Q: The target is a triacylglycerol lipase from Actinoplanes regularis, with this sequence: MGGLVSLWYLKQLGGAQYVRHLASIAGANHGTTYASACLVYVTCQQMYPGSSFITTLSAGDETPGSTKYGTWYSPCDGIIIPYTSTVLSGATNNYVACQTHIGYLTDTVTLAQIRSFLAS

The starting design is a 92-residue minibinder: GDDDDVEILKIDIPATDDQEKAIAIAEELVEIAKKLADGLPVIVSVKPKKGGPGYVVSVTVAYKATKKGKKKAKKIKKQLKKAAKKVIKKFS

Modelled complex:
Amino acid sequence: MGGLVSLWYLKQLGGAQYVRHLASIAGANHGTTYASACLVYVTCQQMYPGSSFITTLSAGDETPGSTKYGTWYSPCDGIIIPYTSTVLSGATNNYVACQTHIGYLTDTVTLAQIRSFLAS
Amino acid sequence: GDDDDVEILKIDIPATDDQEKAIAIAEELVEIAKKLADGLPVIVSVKPKKGGPGYVVSVTVAYKATKKGKKKAKKIKKQLKKAAKKVIKKFS
Repeated sequence: MGGLVSLWYLKQLGGAQYVRHLASIAGANHGTTYASACLVYVTCQQMYPGSSFITTLSAGDETPGSTKYGTWYSPCDGIIIPYTSTVLSGATNNYVACQTHIGYLTDTVTLAQIRSFLAS
Repeated sequence: GDDDDVEILKIDIPATDDQEKAIAIAEELVEIAKKLADGLPVIVSVKPKKGGPGYVVSVTVAYKATKKGKKKAKKIKKQLKKAAKKVIKKFS
């Protein structure tokens, strides 16, 4: 959810002019059907594909401004469904061959690539 | 020795001006790279080309910087370059 708030700031509130890099690590940028498991909560309703929040977030230019956008996504994620929800048009989109949603926290290879992206 | 030493095999492929074609190339290369890497970490990136229209597809395989690891990586790089030529031709 925090990553979606950051993307909302960049796209809807004109934040792209102030931010040099955005790294979305397994973000539900187009929602996730996994949110169906918790639809009693507003946050999960907002993260479901086709919600007004996701539809507004996804509308128009997905990577506005001069900000460098990077995403990391994997078919092994298990939480982001479909796993391609993370992909943003105009970003550097990084397919990680197999990584779980939580596994990124200890994936030193992927984390090194993210660090390199943020330093570019 | 340093057991944490990891080196990166990287192959950059100048992709076309078409993002959908670049993604299709990347999707084919992911499957080839996964087979060749045989358990080594693989990341395939589609990124906007700096300074111009178009996209670059980048295949990255991480390997241990041991004698055996470097020999394997050299073999993978050679095979992957050969496979990439075929994939690019398919989408040309």

Where do they meet?

A: The binder's second strand pairs with a target strand: binder V42, V44 and V46 form backbone hydrogen bonds with target A97, Y95 and N93, respectively. The binder's first helix rests against target Y95 and A97, and its third strand reaches target V109. All structures and outcomes here are computed predictions, not laboratory measurements.

Q: With the starting binder as the parent sequence, what do V30→T, V42→A and V46→L do?

A: They are expected to hurt badly. In the parent, helix residue V30 lies against target Y95, while V42 and V46 hold the strand pairing. The mutant has no reliable placement on the target. Valine favors strands more than alanine or leucine does, so the paired edge may be less stable.

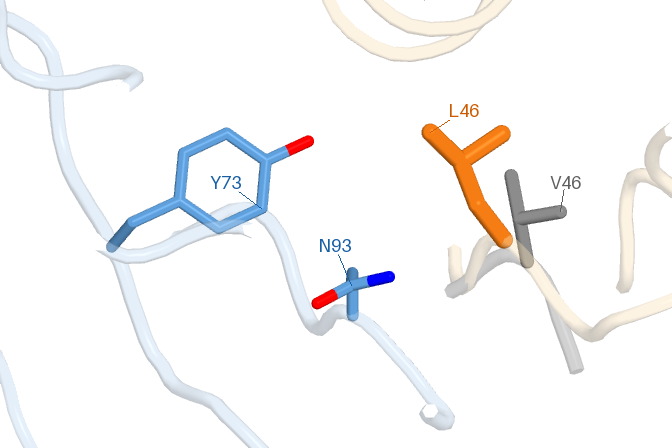
Binder V46→L, with the old side chain in gray, the new one in orange, and target Y73 and N93 in blue. Only one of the repeated predictions is pictured each time, with dashes for its possible hydrogen bonds; a bond that most other predictions lack is treated as absent in the text.

Q: What about V42→S with V46→Y?

A: Predicted affinity is much lower. The backbone bonds to target A97 and N93 can no longer be assigned, because the binding mode becomes uncertain. Small, polar serine may remove support from one end of the binder strand, while tyrosine may crowd the other.

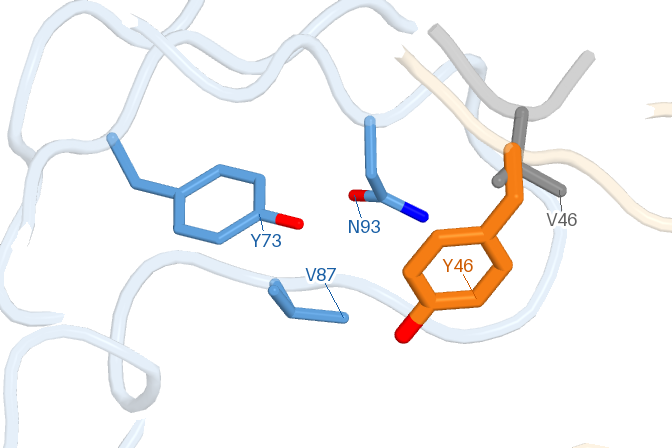
Binder V46→Y beside target Y73, V87 and N93.

Q: And S45→R, V46→N and P48→Y, all on the second strand?

A: This design is predicted to diminish binding sharply. The parent's S45 hydrogen-bonds to target N94, its V46 pairs with target N93, and its P48 fits against target G90 and A91. No convincing complex emerges after the change. Added bulk and asparagine's weak strand preference are both possible causes.

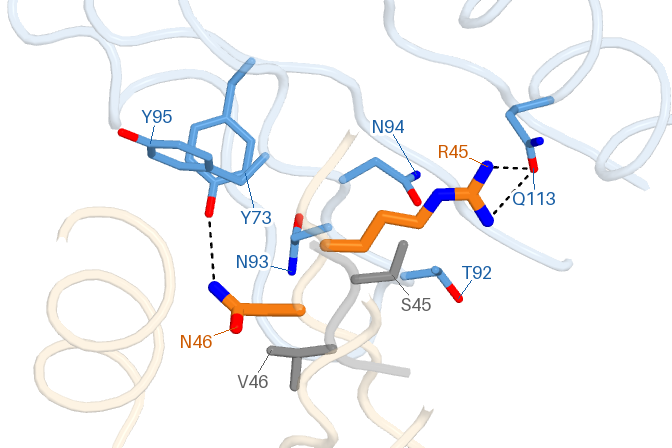
Binder S45→R and V46→N with target Y73, T92, N93, N94, Y95 and Q113.

Q: How does V46→L fare alongside P48→M and A62→V?

A: The combination is predicted to be very harmful. Beyond altering the strand next to target G90, A91 and N93, it enlarges binder A62, which touches target V109 from the third strand. The new contacts are unresolved, though larger side chains may simply lack room.

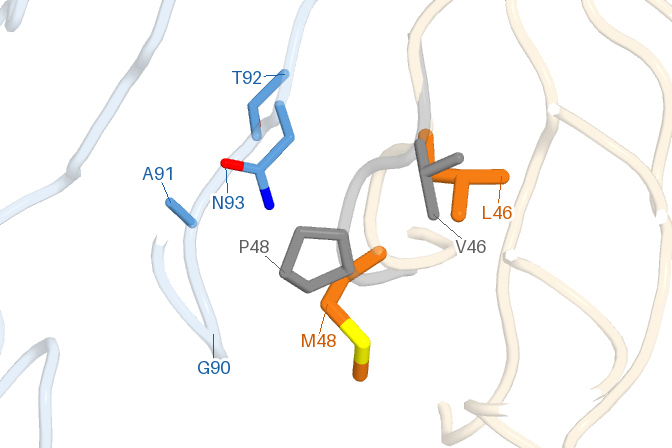
Binder P48→M and V46→L, overlaid on the parent's pose, with target G90, A91, T92 and N93.

Q: What happens with V30→F, V42→I and V44→W?

A: Predicted affinity is far lower. These binder valines sit against target Y95 and A97, and their replacements leave no dependable docking arrangement. All the new side chains are hydrophobic, which suggests that size and shape matter here too.

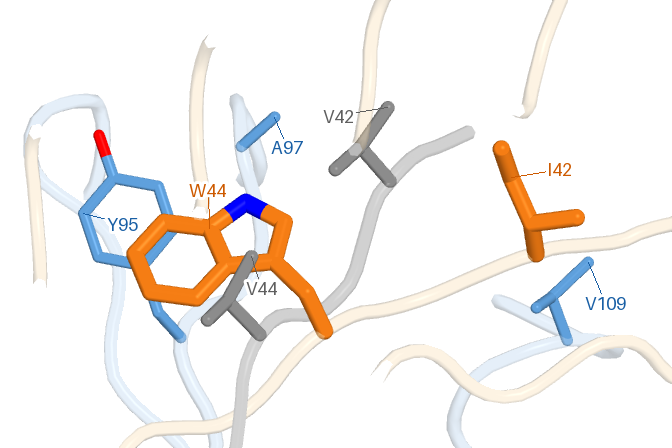
Binder V44→W and V42→I near target Y95, A97 and V109.

Q: What about E31→D, I43→V and A62→G?

A: They are expected to hurt, though less severely. In the parent, E31 grazes target Y95, I43 nestles among target V96, T110 and Q113, and A62 meets target V109. Each mutation removes a carbon, and the binder's position becomes doubtful. Packing may be thinner, and glycine may loosen the third strand. The parent sequence is still the starting one.

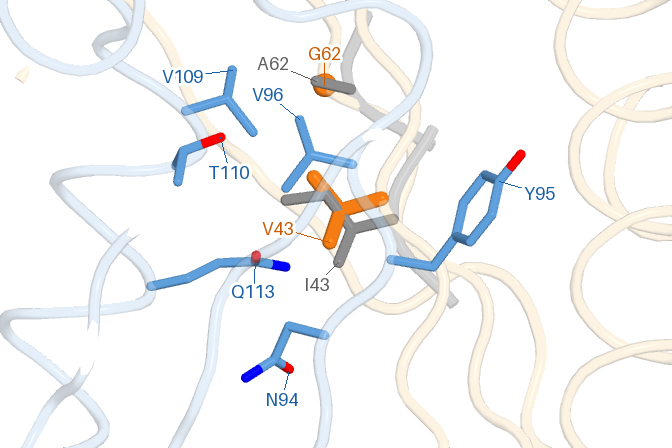
Binder I43→V and A62→G with target N94, Y95, V96, V109, T110 and Q113.

Q: How do V6→E and Q19→E compare?

A: They are predicted to boost binding greatly. On the binder's first helix, Q19 only brushes target S89 and G90, whereas E19 sits against that serine and hydrogen-bonds to both it and the glycine backbone. A carboxylate is a good acceptor for hydroxyl and backbone NH groups, so it plausibly anchors this loop. On the binder's first strand, V6 has no lasting target contact, and E6 just reaches target T108 and V109. The contacts point toward binder E19, but neither mutation appears alone. Both enter the parent sequence.

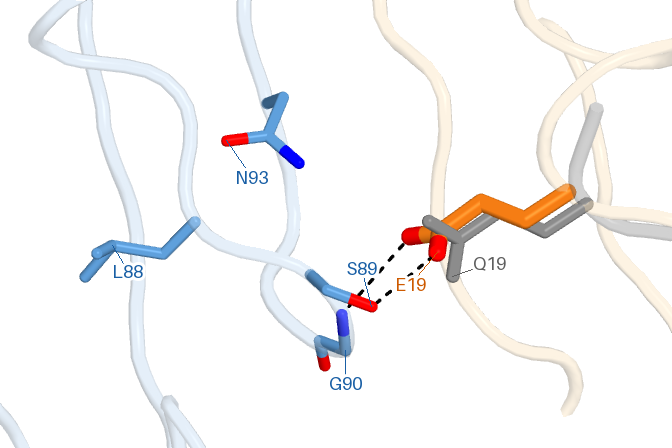
Binder Q19→E beside target L88, S89, G90 and N93.

Q: From that parent, what do E6→D, E19→H and A62→I do?

A: They are expected to hurt considerably. The complex is too uncertain to show what replaces the contacts with target S89, G90, T108 and V109. Histidine may not reproduce glutamate's hydrogen bonds to the loop, and isoleucine may be too large beside target V109.

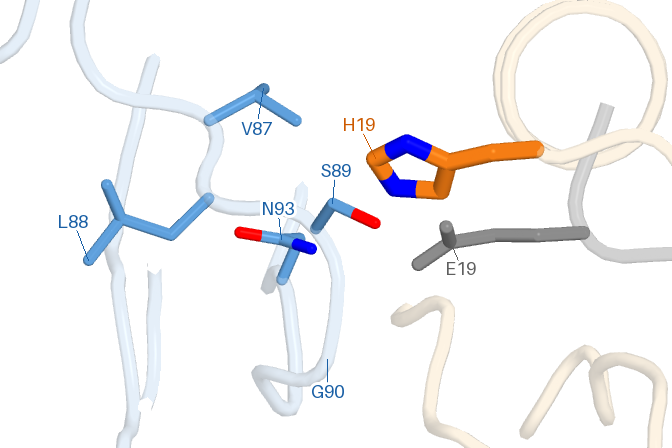
Binder E19→H with target V87, L88, S89, G90 and N93.

Q: And I43→V with T60→E?

A: Predicted affinity is much lower. Both positions lie near target Q113: binder I43 presses against it, and T60 skims it from the third strand. The mutant settles into no clear binding mode. A charge beside this partly hydrophobic patch may be costly, but the two effects cannot be separated.

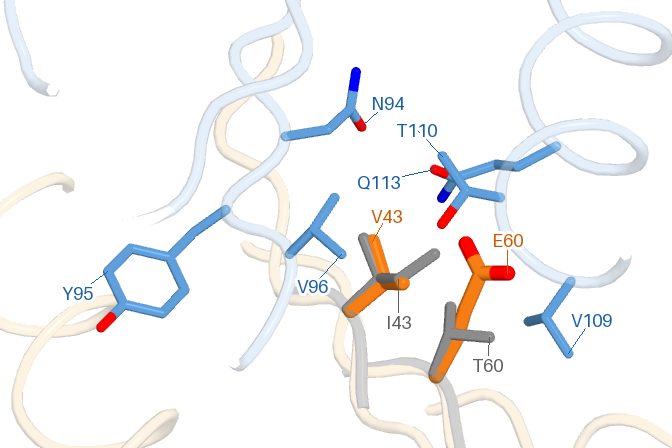
Binder I43→V and T60→E, overlaid on the parent's pose, with target N94, Y95, V96, V109, T110 and Q113.

Q: What comes of I23→L, V30→A and I43→V?

A: This set is expected to help. Binder L23 reaches target V87, where I23 has no stable contact. Binder A30 still touches target Y95, and V43 keeps target V96 and Q113 while giving up T110. Elsewhere, binder E27 gains a hydrogen bond to target Y83 and leans on target Y95, to which binder E31 now hydrogen-bonds. Binder S45 loses its hydrogen bond to target N94. Perhaps the smaller alanine and reshaped leucine let the helix settle against the tyrosines. All three mutations are carried forward in the parent sequence.

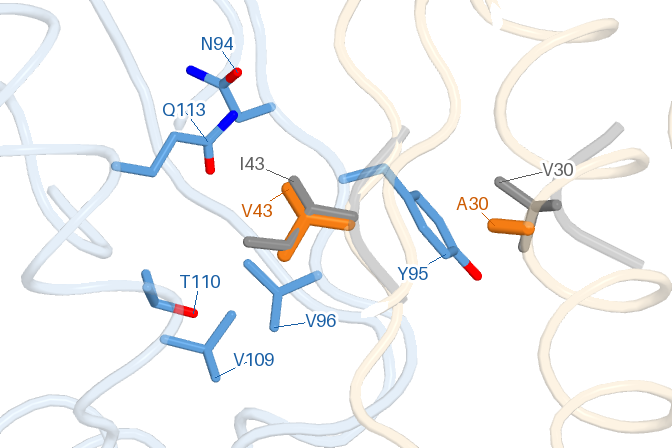
Binder I43→V and V30→A with target N94, Y95, V96, V109, T110 and Q113.

Q: What about L36→I, Y55→F and T60→E?

A: They are predicted to diminish binding substantially. Binder positions 36, in the first helix, and 55, in the third strand, make no consistent target contact before or after. Binder E60 gains a hydrogen bond to target Q113, and binder V43 replaces S45 against target N94. These contacts do not explain the loss, but they show that a new hydrogen bond need not improve a design.

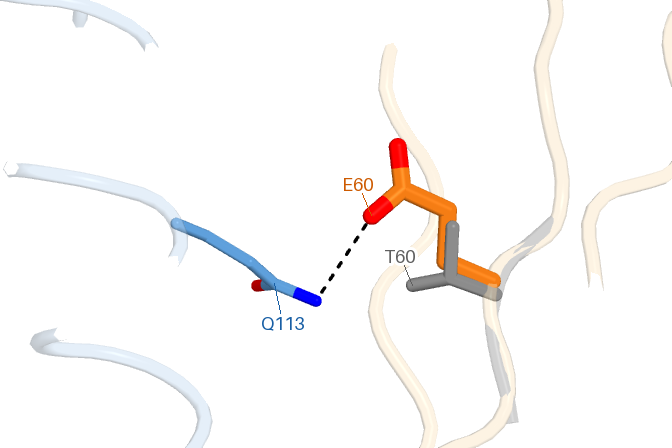
Binder T60→E beside target Q113.

Q: How do E27→L, E31→L and V44→I fare?

A: Predicted affinity is far lower. Binder L27 still touches target Y95 but loses target Y83, and L31 loses the hydrogen bond to target Y95. Binder I44 keeps its backbone pairing and adds packing against that tyrosine, yet binder L23 and K34 lose hold of target V87 and A97. Leucine side chains cannot hydrogen-bond to tyrosine hydroxyls, which may leave the helix poorly anchored.

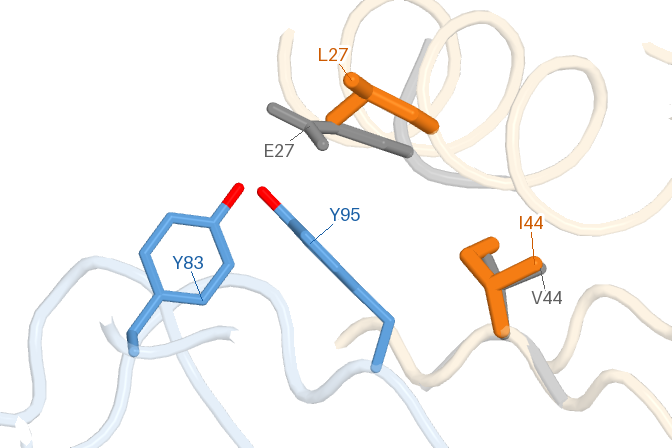
Binder E27→L and V44→I with target Y83 and Y95.

Q: What do A26→V, E31→D and G54→D do?

A: They are predicted to be harmless, with no clear gain. Binder V26 makes a new contact with target Y95, while the shorter D31 loses its hydrogen bond to that residue. Binder loop position 54 stays out of the interface. The second strand also picks up contacts with target T92 and N94, so gains and losses may cancel. The parent sequence stays as it is.

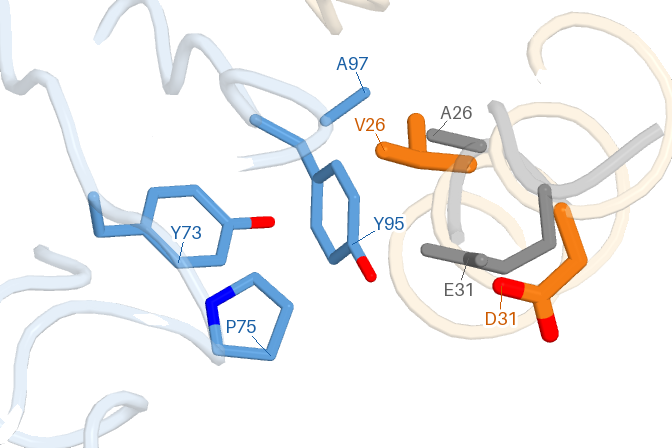
Binder E31→D and A26→V near target Y73, P75, Y95 and A97.

Q: And E27→K, A30→E and S45→A?

A: That design is expected to hurt a great deal. In the parent, E27 bonds to target Y83, A30 lies against target Y95, and S45 touches target N94. The mutant cannot be placed with any certainty. Reversing one charge and putting another in alanine's small space could disrupt the helix face.

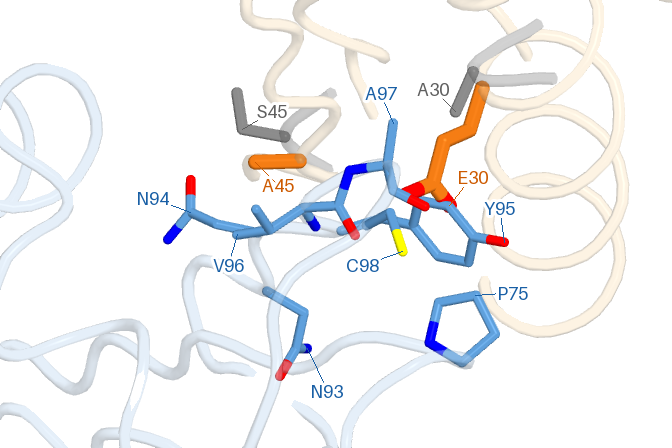
Binder S45→A and A30→E, overlaid on the parent's pose, with target P75, N93, N94, Y95, V96, A97 and C98.

Q: What if E27→K comes with A30→S and V46→A?

A: The set is predicted to be strongly harmful. Binder K27 and S30 both touch target Y95, but the hydrogen bond to target Y83 is gone. Binder A46 keeps its backbone bond to target N93, which binder L23 now also touches, while binder V42 loses its pairing and packing with target A97. Both the helix and the strand seem less securely held.

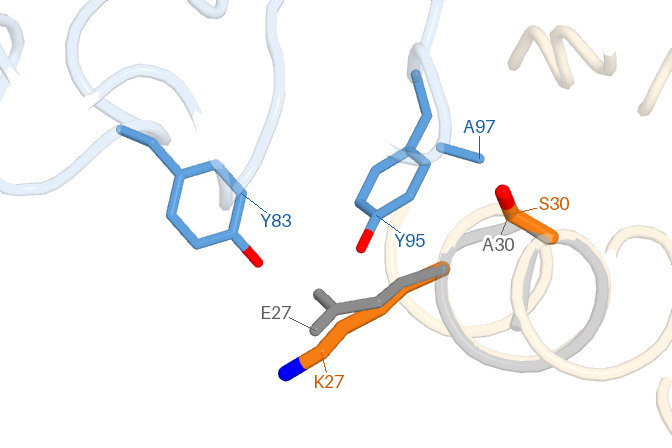
Binder E27→K and A30→S with target Y83, Y95 and A97.

Q: What about T60→E with S92→Q?

A: Predicted affinity is much lower. Binder T60 has no persistent target contact, E60 only grazes target Q113, and binder loop position 92 stays out of the interface either way. The contacts offer little explanation. Every design containing T60→E fares poorly, which casts suspicion on that glutamate, although it never appears alone.

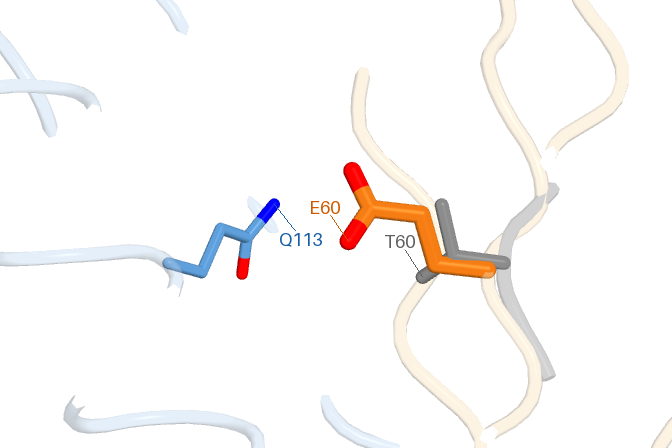
Binder T60→E next to target Q113.

Q: Which design comes out best overall?

A: The one carrying V6→E, Q19→E, I23→L, V30→A and I43→V, whose predicted affinity is much higher than the starting binder's and whose interface is confidently modelled: GDDDDEEILKIDIPATDDEEKALAIAEELAEIAKKLADGLPVVVSVKPKKGGPGYVVSVTVAYKATKKGKKKAKKIKKQLKKAAKKVIKKFS

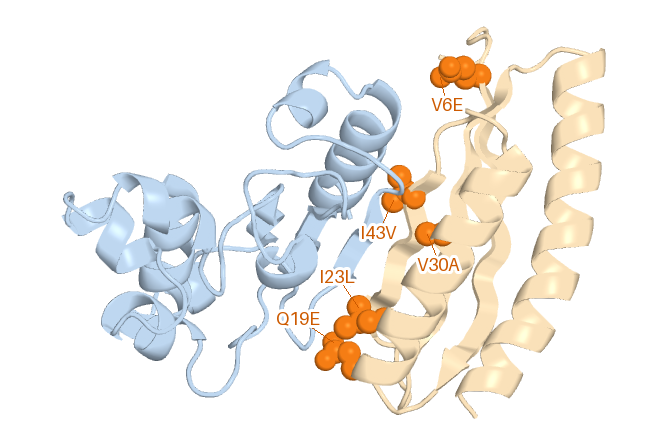
The whole final complex, with the target in pale blue, the binder in pale orange, and side chains that differ from the start as orange spheres.

Q: What does this target want from a binder?

A: The predictions favor a paired strand with a helix anchored beside it. On the strand, they favor valines at binder 42, 44 and 46, backbone-bonded to target A97, Y95 and N93. Compact nonpolar residues support the pairing: binder V43 against target V96, binder P48 against target G90 and A91, and binder P41 and A62 against target V109.

On the helix, they favor hydrogen-bond acceptors with enough reach: binder E19 for target S89 and G90, and binder E27 for target Y83. Binder E31 bonds to target Y95, though aspartate is tolerated there in one combination. Binder L23 against target V87, a small A30 against target Y95, and K34 against target A97 complete the face.

They disfavor designs that replace binder V46 or A62, add bulk along the paired strand, remove the carboxylate at 19 or 27, or put glutamate at 60. Because the mutations come in groups, each preference at a single position remains an inference.